# Editing a nanobody against YtxJ

The target was the bacillithiol system protein YtxJ from Robiginitalea, possibly a single domain of it. The site combined a stretch of strand with neighboring helices and loops.

Target sequence: MKLGSLFKSGRGDKPVFPWKPLNQEEQLEQLLQDSADRPQVVFKHSTRCGISSMMLRRFENIWINEEGADFYYLDLISFRGLSAMIADKSGVRHESPQVLIFENGQVKAVASHSAIGELSL

Starting nanobody: QVQLVESGGGLVQAGGSLRLSCAASGSISSIYSMGWYRQAPGKQRELVATIYAGGSTLYADSVKGRFTISRDNAKNTVYLQMNSLKPEDTAVYYCRHTEPGRGRGKSYWGQGTQVTVSS

This is the structural model for those sequences.
Amino acid sequence: MKLGSLFKSGRGDKPVFPWKPLNQEEQLEQLLQDSADRPQVVFKHSTRCGISSMMLRRFENIWINEEGADFYYLDLISFRGLSAMIADKSGVRHESPQVLIFENGQVKAVASHSAIGELSL
Amino acid sequence: QVQLVESGGGLVQAGGSLRLSCAASGSISSIYSMGWYRQAPGKQRELVATIYAGGSTLYADSVKGRFTISRDNAKNTVYLQMNSLKPEDTAVYYCRHTEPGRGRGKSYWGQGTQVTVSS
């Protein structure tokens, strides 16, 4: 079966980033368990924040070719409860934008705002 | 810079209980998580349980309801209470400490403690 990889859609100039929406508590538990096999990356995004939108686009450009991780998008306006659960796991204050990387059931990395551009697996 | 020492493993009959301890020492960040992992002969290491910086927990489905992870922050020690043990729980149990960081965080493993569950 074909391995997961990032490809351009047939609809435009830009590759489609393989975001998985994070909108249920059960998904958070599942992604933590999945992180034993593959890094799980969560991008917390505020659709009402220009800095968040800019960093989202920058993140997509940097990470578009990463095939060794799963990428989740959390809409902070719609899903504040999930944001609180994630803050529990990281031990750091919720910020927007913020990216977390989970590996082996644990939080490996957290970056907020412009520091998101310095993240790596 | 962080050392992890597991203890509490041993031989126990099926249905029995054990309590594992993982004491962390050294330069420990105030934000961290601790977890238990196990590896049976010929198998890949798997997550058993973790306790996060804020206190929430995660368990593998195979141990839910039987195992309980807890933490004593004053002692930098994490415990795994293992009840209703089954032969399939036989494995070397490892403690892992992870501190998130920019880019790549720090993670540390203990040496492991053997748990053997006889029928």
């Amino acid at each position: 079966m074909k391995l997961g990889s990032l490809f351009k859609s047939g609809r435009g100039d830009k590759p489609v980033f393989p975001w998985k929406p994070l909108n249920q508590e059960e998904q958070l538990e599942q992604l933590l368990q999945d992180s034993a096999d593959r890094p799980q990356v969560v991008f917390k995004h505020s659709t009402r924040c220009g800095i968040s939108s800019m960093m989202l686009r920058r993140f997509e450009n940097i990470w578009i070719n990463e095939e060794g991780a799963d990428f989740y998008y959390l809409d902070l306006i719609s899903f504040r409860g999930l944001s609180a659960m994630i803050a529990d796991k990281s031990g750091v204050r919720h910020e927007s934008p913020q990216v977390l990387i989970f590996e082996n059931g644990q939080v490996k990395a957290v970056a907020s705002h412009s520091a998101i551009g310095e993240l790596s697996l | 810079q962080v050392q992890l020492v597991e203890s509490g493993g041993g031989l126990v009959q099926a249905g029995g209980s054990l309590r594992l301890s993982c004491a962390a020492s050294g330069s420990i960040s105030s934000i961290y998580s601790m977890g238990w992992y196990r590896q049976a002969p010929g198998k890949q290491r798997e997550l058993v349980a973790t306790i996060y910086a804020g206190g929430s927990t995660l368990y593998a489905d195979s141990v839910k309801g039987r195992f309980t992870i807890s933490r004593d922050n004053a002692k930098n020690t994490v415990y795994l209470q293992m009840n209703s043990l089954k032969p399939e729980d036989t494995a070397v149990y490892y403690c892992r400490h992870t501190e998130p960081g920019r880019g790549r965080g720090k993670s540390y493993w203990g040496q492991g403690t053997q748990v053997t569950v006889s029928s």

Residues are numbered sequentially along each chain, not by an antibody scheme. All structures and effects on binding were computed predictions, not measurements.

In the starting model, the nanobody's CDR2 loop lay against the helices bearing target L32 and K89, CDR1 touched target G91, and CDR3 followed the strand around target Q106, V107 and K108. Each mutant was made from, and compared with, the best design so far. Residues belong to the nanobody unless marked as the target's.

## CDR1, CDR3 and the target strand

In I31V/E99G, the CDR1 isoleucine resting on target G91 was shortened, and a CDR3 glutamate with no steady contact lost its side chain. Predicted binding was much weaker, and the nanobody could not be placed reliably. Glycine may have loosened CDR3, but neither edit could be singled out.

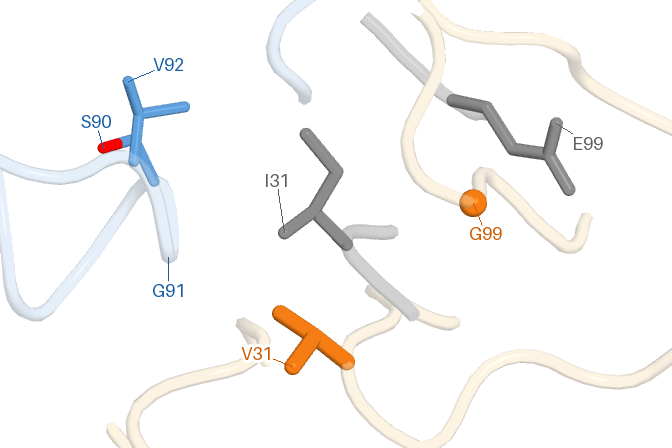
I31V/E99G near target S90, G91 and V92, with old side chains gray, new ones orange and target residues blue. Throughout, dashed lines are the polar contacts of just the one model drawn; the text goes by what most predictions agree on, which may be fewer bonds.

P100V/S107D changed a CDR3 proline lying against target V107 and a serine that grazed target K108. The modelled interface improved, and both edits were kept. V100 extended its packing from target V107 through V110, while D107 formed a salt bridge with target K108 and R104 gained one with target E103. Broader nonpolar contact and complementary charge may both have helped.

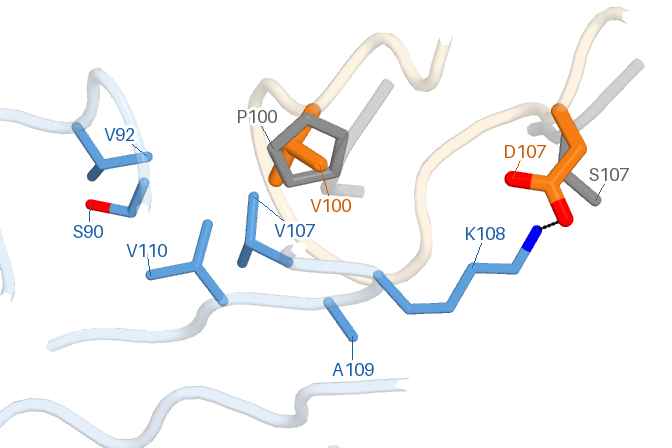
P100V/S107D with target S90, V92 and V107 through V110.

R102S/G103L altered two CDR3 neighbors: R102 brushed target V110, and G103 shared a backbone hydrogen bond with it. The pair was computed to be highly unfavorable, leaving no dependable pose. Leucine possibly obstructed a close backbone approach that glycine allowed.

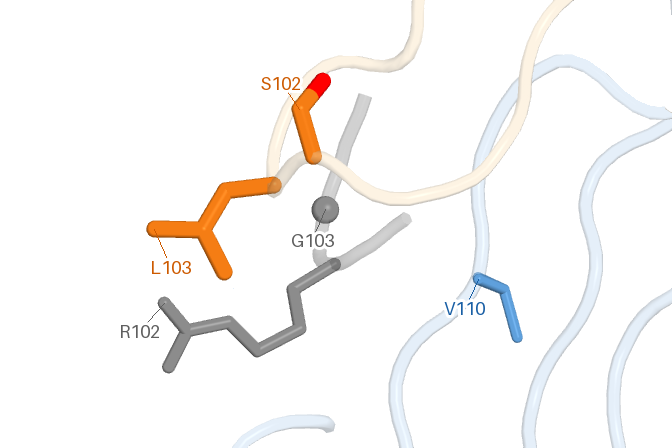
R102S/G103L laid onto the earlier pose, beside target V110.

R96T/R102Y replaced two CDR3 arginines. R96 hydrogen-bonded to the backbone of target E103 and N104 but sat near the positive target K108; R102 had only its light contact with target V110. Predicted binding was stronger, making this the best design so far. T96 just reached target Q106, to which S33 gained a hydrogen bond, and Y102 covered target V110 while hydrogen-bonding to target E95. Relief of charge repulsion and added aromatic packing were both plausible causes.

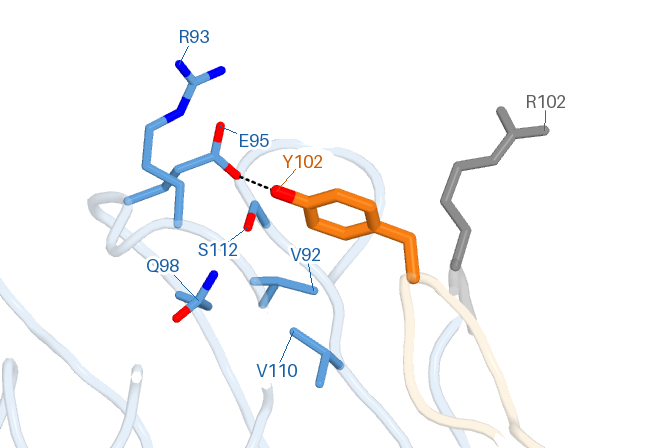
R102Y among target V92, E95, Q98 and V110.

## CDR2 and the helices

S56I/Y59D involved a CDR2 serine that hydrogen-bonded to target D88 and K89, and a tyrosine whose backbone bonded to target Q33. The modelled interface deteriorated. D59 preserved the backbone bond, whereas I56 merely leaned on target K89, and G54 lost its bond to target D88. This charged patch probably suited a small hydroxyl better than a branched hydrocarbon.

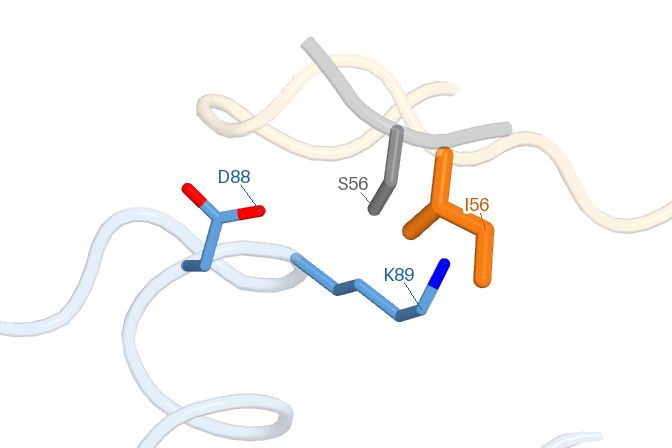
S56I beside target D88 and K89.

Y52D/Y59N removed two CDR2 rings. Y52 nestled against target L32, K89 and G105 and hydrogen-bonded to that glycine's backbone, while Y59 held target Q33 through its own backbone. The edits were predicted to be severely damaging, and no credible pose emerged. Aspartate at 52 seemed the likelier culprit, since it removed a broad packing surface and put negative charge near target D88.

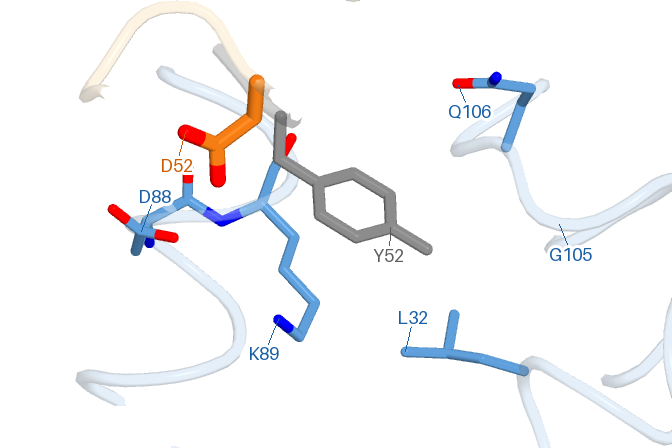
Y52D laid onto the earlier pose, with target L32, D88, K89 and G105.

## Around the target loops and strand

I31T/G105S introduced hydroxyls at a CDR1 position touching target G91 and a CDR3 position paired, backbone to backbone, with target K108. Predicted binding was essentially unchanged, and the edits were not kept. Both contacts survived, and S105 added packing on target K108 and a bond to the backbone of target V107. Losses elsewhere, including the salt bridge from R104 to target E103, may have offset these gains.

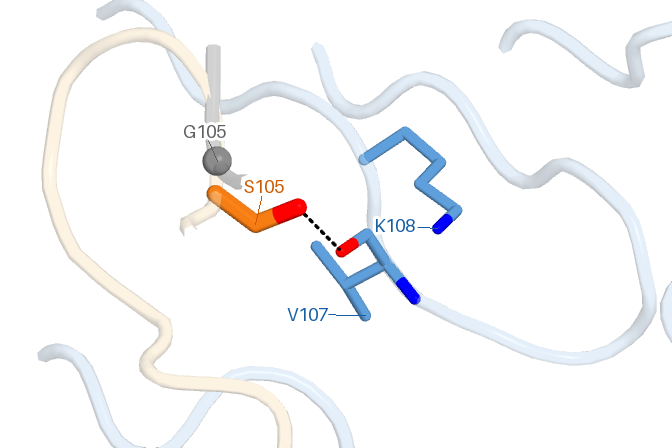
G105S next to target V107 and K108.

Y52W/Y102E enlarged the CDR2 ring lying among target L32, K89 and G105, and replaced the CDR3 ring that engaged target E95 and V110. The modelled interface deteriorated sharply. W52 additionally reached target S90 and F102, and E102 lay against target A111 and A115, but the pose shifted and G54 lost its bond to target D88. The larger ring may have displaced CDR2, although the glutamate could also have contributed.

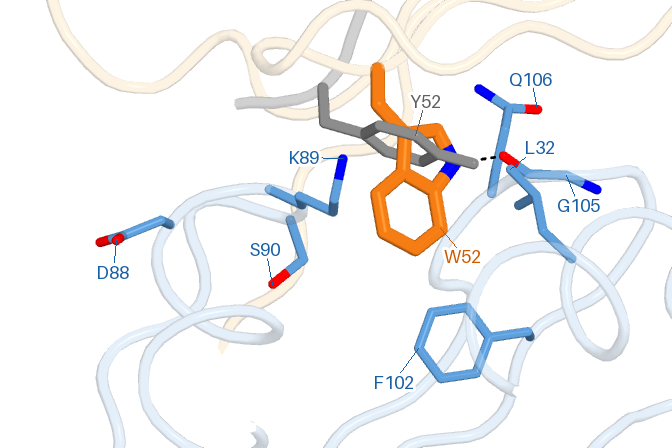
Y52W among target L32, K89, S90, F102 and G105.

A53S/Y102E combined the same replacement of Y102 with an edit to a CDR2 alanine that skimmed target D88 through G91. This mutant was computed to be unfavorable. S53 bonded to the backbone of target D88 and G91, but the backbone of S56 let go of target D88. E102 again traded target E95 and V110 for target A111, S112 and A115. The new polar contacts apparently did not repay those losses.

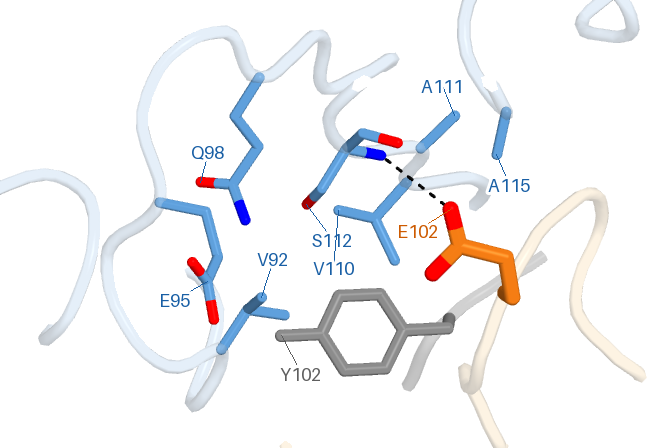
Y102E with target E95, V110, A111, S112 and A115.

E99Y/G103S enlarged two CDR3 residues, a glutamate in marginal contact with target V107 and the glycine bonded to the backbone of target V110. Predicted binding became far weaker, with no trustworthy placement. Together with the earlier leucine, this suggested that position 103 needed glycine, though neither substitution was tested alone.

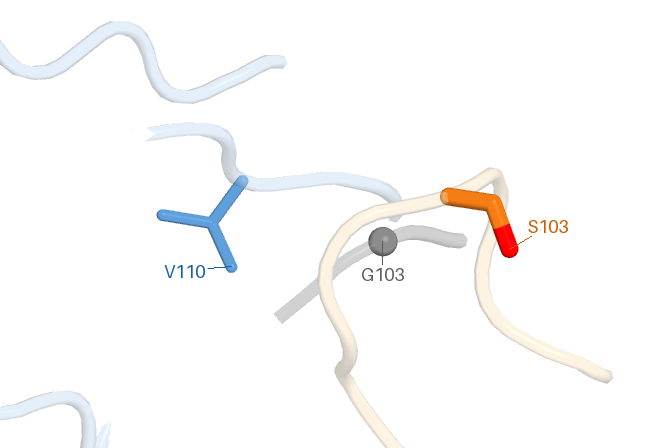
G103S laid onto the earlier pose, near target V110.

## CDR3 and the target's C-terminal region

In V100M/R104H, the original valine packed against target S90 and V107. The arginine formed a salt bridge with target E103, lay on target A109 and L121, and bonded to the backbone of target S120. The combination was predicted to be advantageous and was carried forward. M100 packed against target V107 and K108, and H104 hydrogen-bonded to target S120. The backbones of T96 and T98 gained bonds to target Q106, and that of G101 to target K108, while Y102 left target E95 and V110. The benefit probably came from this resettling of CDR3 along the strand.

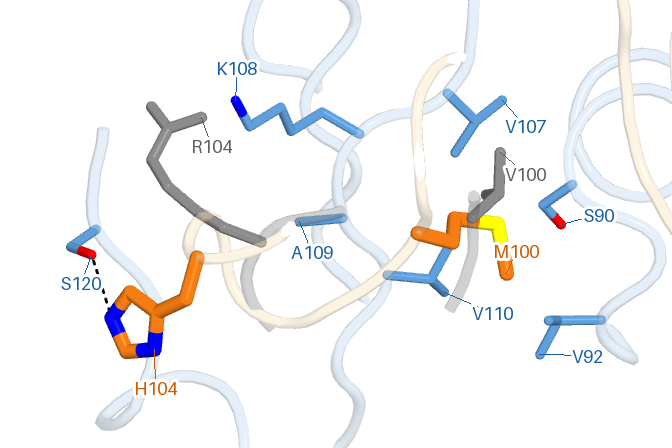
V100M/R104H with target V107, K108 and S120, the old binder laid onto the new pose.

T50L/Y102R edited a CDR2 threonine bonded to the backbone of target G105, and the tyrosine that now rested on target A111, E118 and L119 and shared a backbone bond with target S120. The result was computed to be strongly unfavorable. In a shifted pose, L50 touched target G105 without the hydrogen bond, and R102 found no steady partner. Losing anchors in both loops plausibly unseated the nanobody.

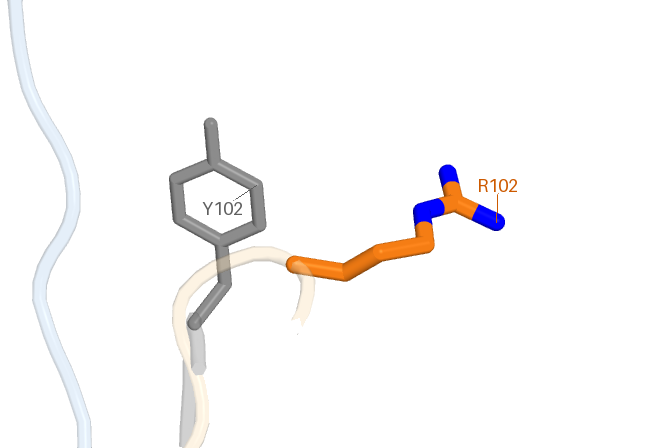
Y102R with the old binder laid onto the new pose and no target residue close enough to draw.

T96R/M100V restored two earlier residues, replacing the threonine bonded to target Q106 and the methionine on target V107 and K108. Predicted binding was much weaker. R96 returned to the backbone of target N104 and V100 to target S90 and V107, while T98 and G101 lost their backbone bonds to the strand. CDR3 seemed to slip toward its former arrangement, with Y102 back on target E95 and V110.

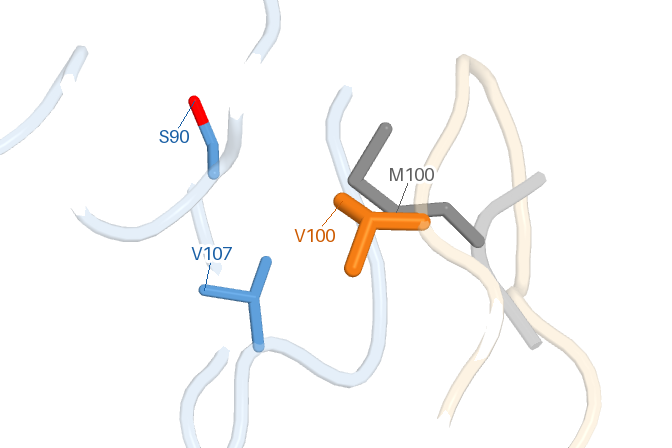
M100V beside target S90 and V107, the old binder laid onto the new pose.

## Contacts around target Q106 and K108

M100V/G105S changed the same methionine along with the glycine whose backbone bonded to target K108. The modelled interface deteriorated greatly. V100 touched target V92 and V107 but not target K108. Although S105 added contacts with that lysine, S33 and the backbone of T96 lost bonds to target Q106, suggesting a disturbed fit along the strand.

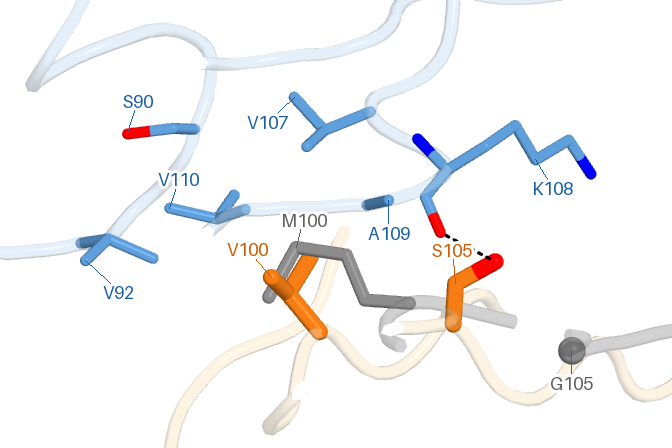
M100V/G105S with target S90, V92 and V107 through V110.

I31T/G105S was tried again, now with I31 only grazing target G91 and the backbone of G105 bonded to target K108. This time the pair was predicted to be highly damaging, and no reliable pose remained to explain why. Perhaps the rearranged CDR3 depended more on glycine at 105. Edits tolerated in one background need not be tolerated in another.

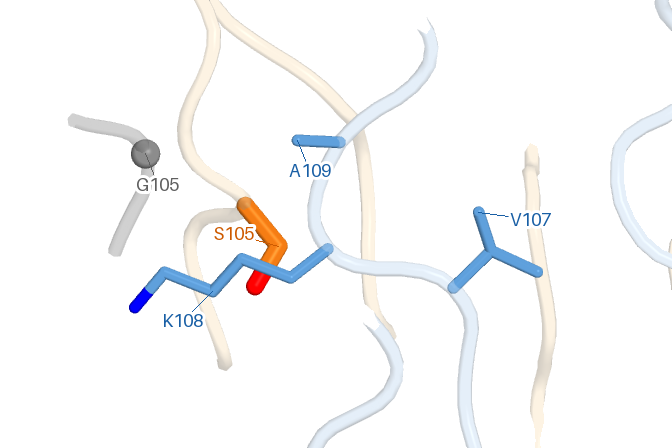
G105S laid onto the earlier pose, with target V107, K108 and A109.

I31T/M100V paired the edit near target G91 with shortening of the methionine on target V107 and K108. Much weaker binding was predicted. T31 had no steady contact, V100 lay on target V107, A109 and V110, and Y102 lost its packing on target L119. These modest changes did not explain the size of the effect, although every return to valine had removed this position's contact with target K108.

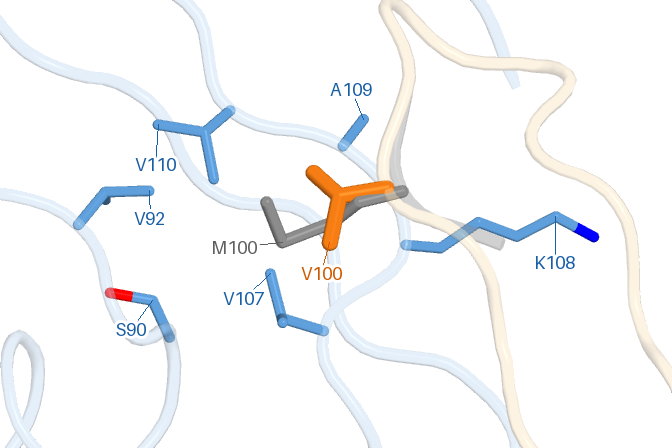
M100V near target V107, K108, A109 and V110.

T96S/E99Q trimmed the threonine that bonded to target Q106 through both backbone and side chain, and neutralized a glutamate at the fringe of target K108. The modelled interface deteriorated. S96 kept only the backbone bond, Q99 had no steady contact, and Y102 lost contacts with target L119 and S120. Threonine's methyl group may have helped orient its hydroxyl.

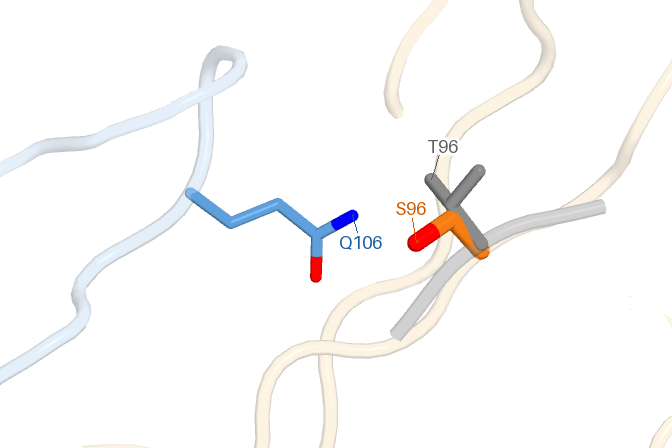
T96S beside target Q106.

## The whole interface

The best design overall carried R96T/P100M/R102Y/R104H/S107D, all in CDR3. Its interface was modelled with confidence, and its predicted binding was far stronger than the starting nanobody's.

Final sequence: QVQLVESGGGLVQAGGSLRLSCAASGSISSIYSMGWYRQAPGKQRELVATIYAGGSTLYADSVKGRFTISRDNAKNTVYLQMNSLKPEDTAVYYCTHTEMGYGHGKDYWGQGTQVTVSS

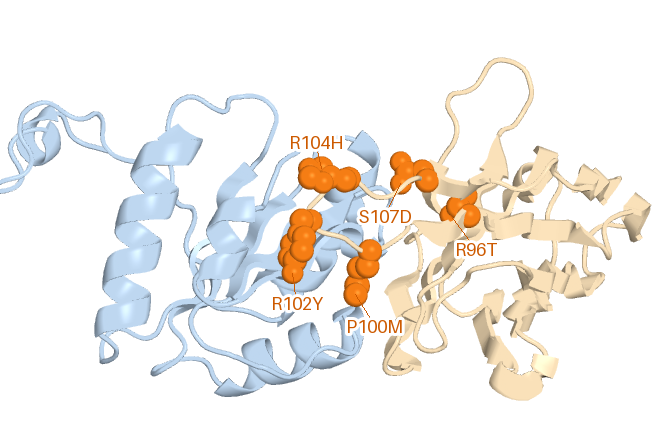
The final complex, with the target pale blue, the binder pale orange and side chains that differ from the start as orange spheres.

At the helices, the predictions favored the original CDR2: tyrosine at 52 against target L32 and K89, and small hydroxyl side chains at 50 and 56 for target G105 and D88. L58 added packing, supported in the framework by Y37 on target N104 and by K64 paired with target E29.

Along the strand, they favored threonine at 96 for target Q106, methionine at 100 across target V107 and K108, and a CDR3 backbone close enough to hydrogen-bond. Tyrosine at 102 and histidine at 104 suited the target's C-terminal region. The value of D107 was less certain, since it ended near the like-charged target E103 without its earlier salt bridge.

Because edits came in pairs, these individual preferences remain inferences. The predictions argued against charge at 102, arginine at 96, a return to valine at 100, aspartate or tryptophan at 52, hydrophobic replacements at 50 or 56, and giving up the glycines at 103 and 105.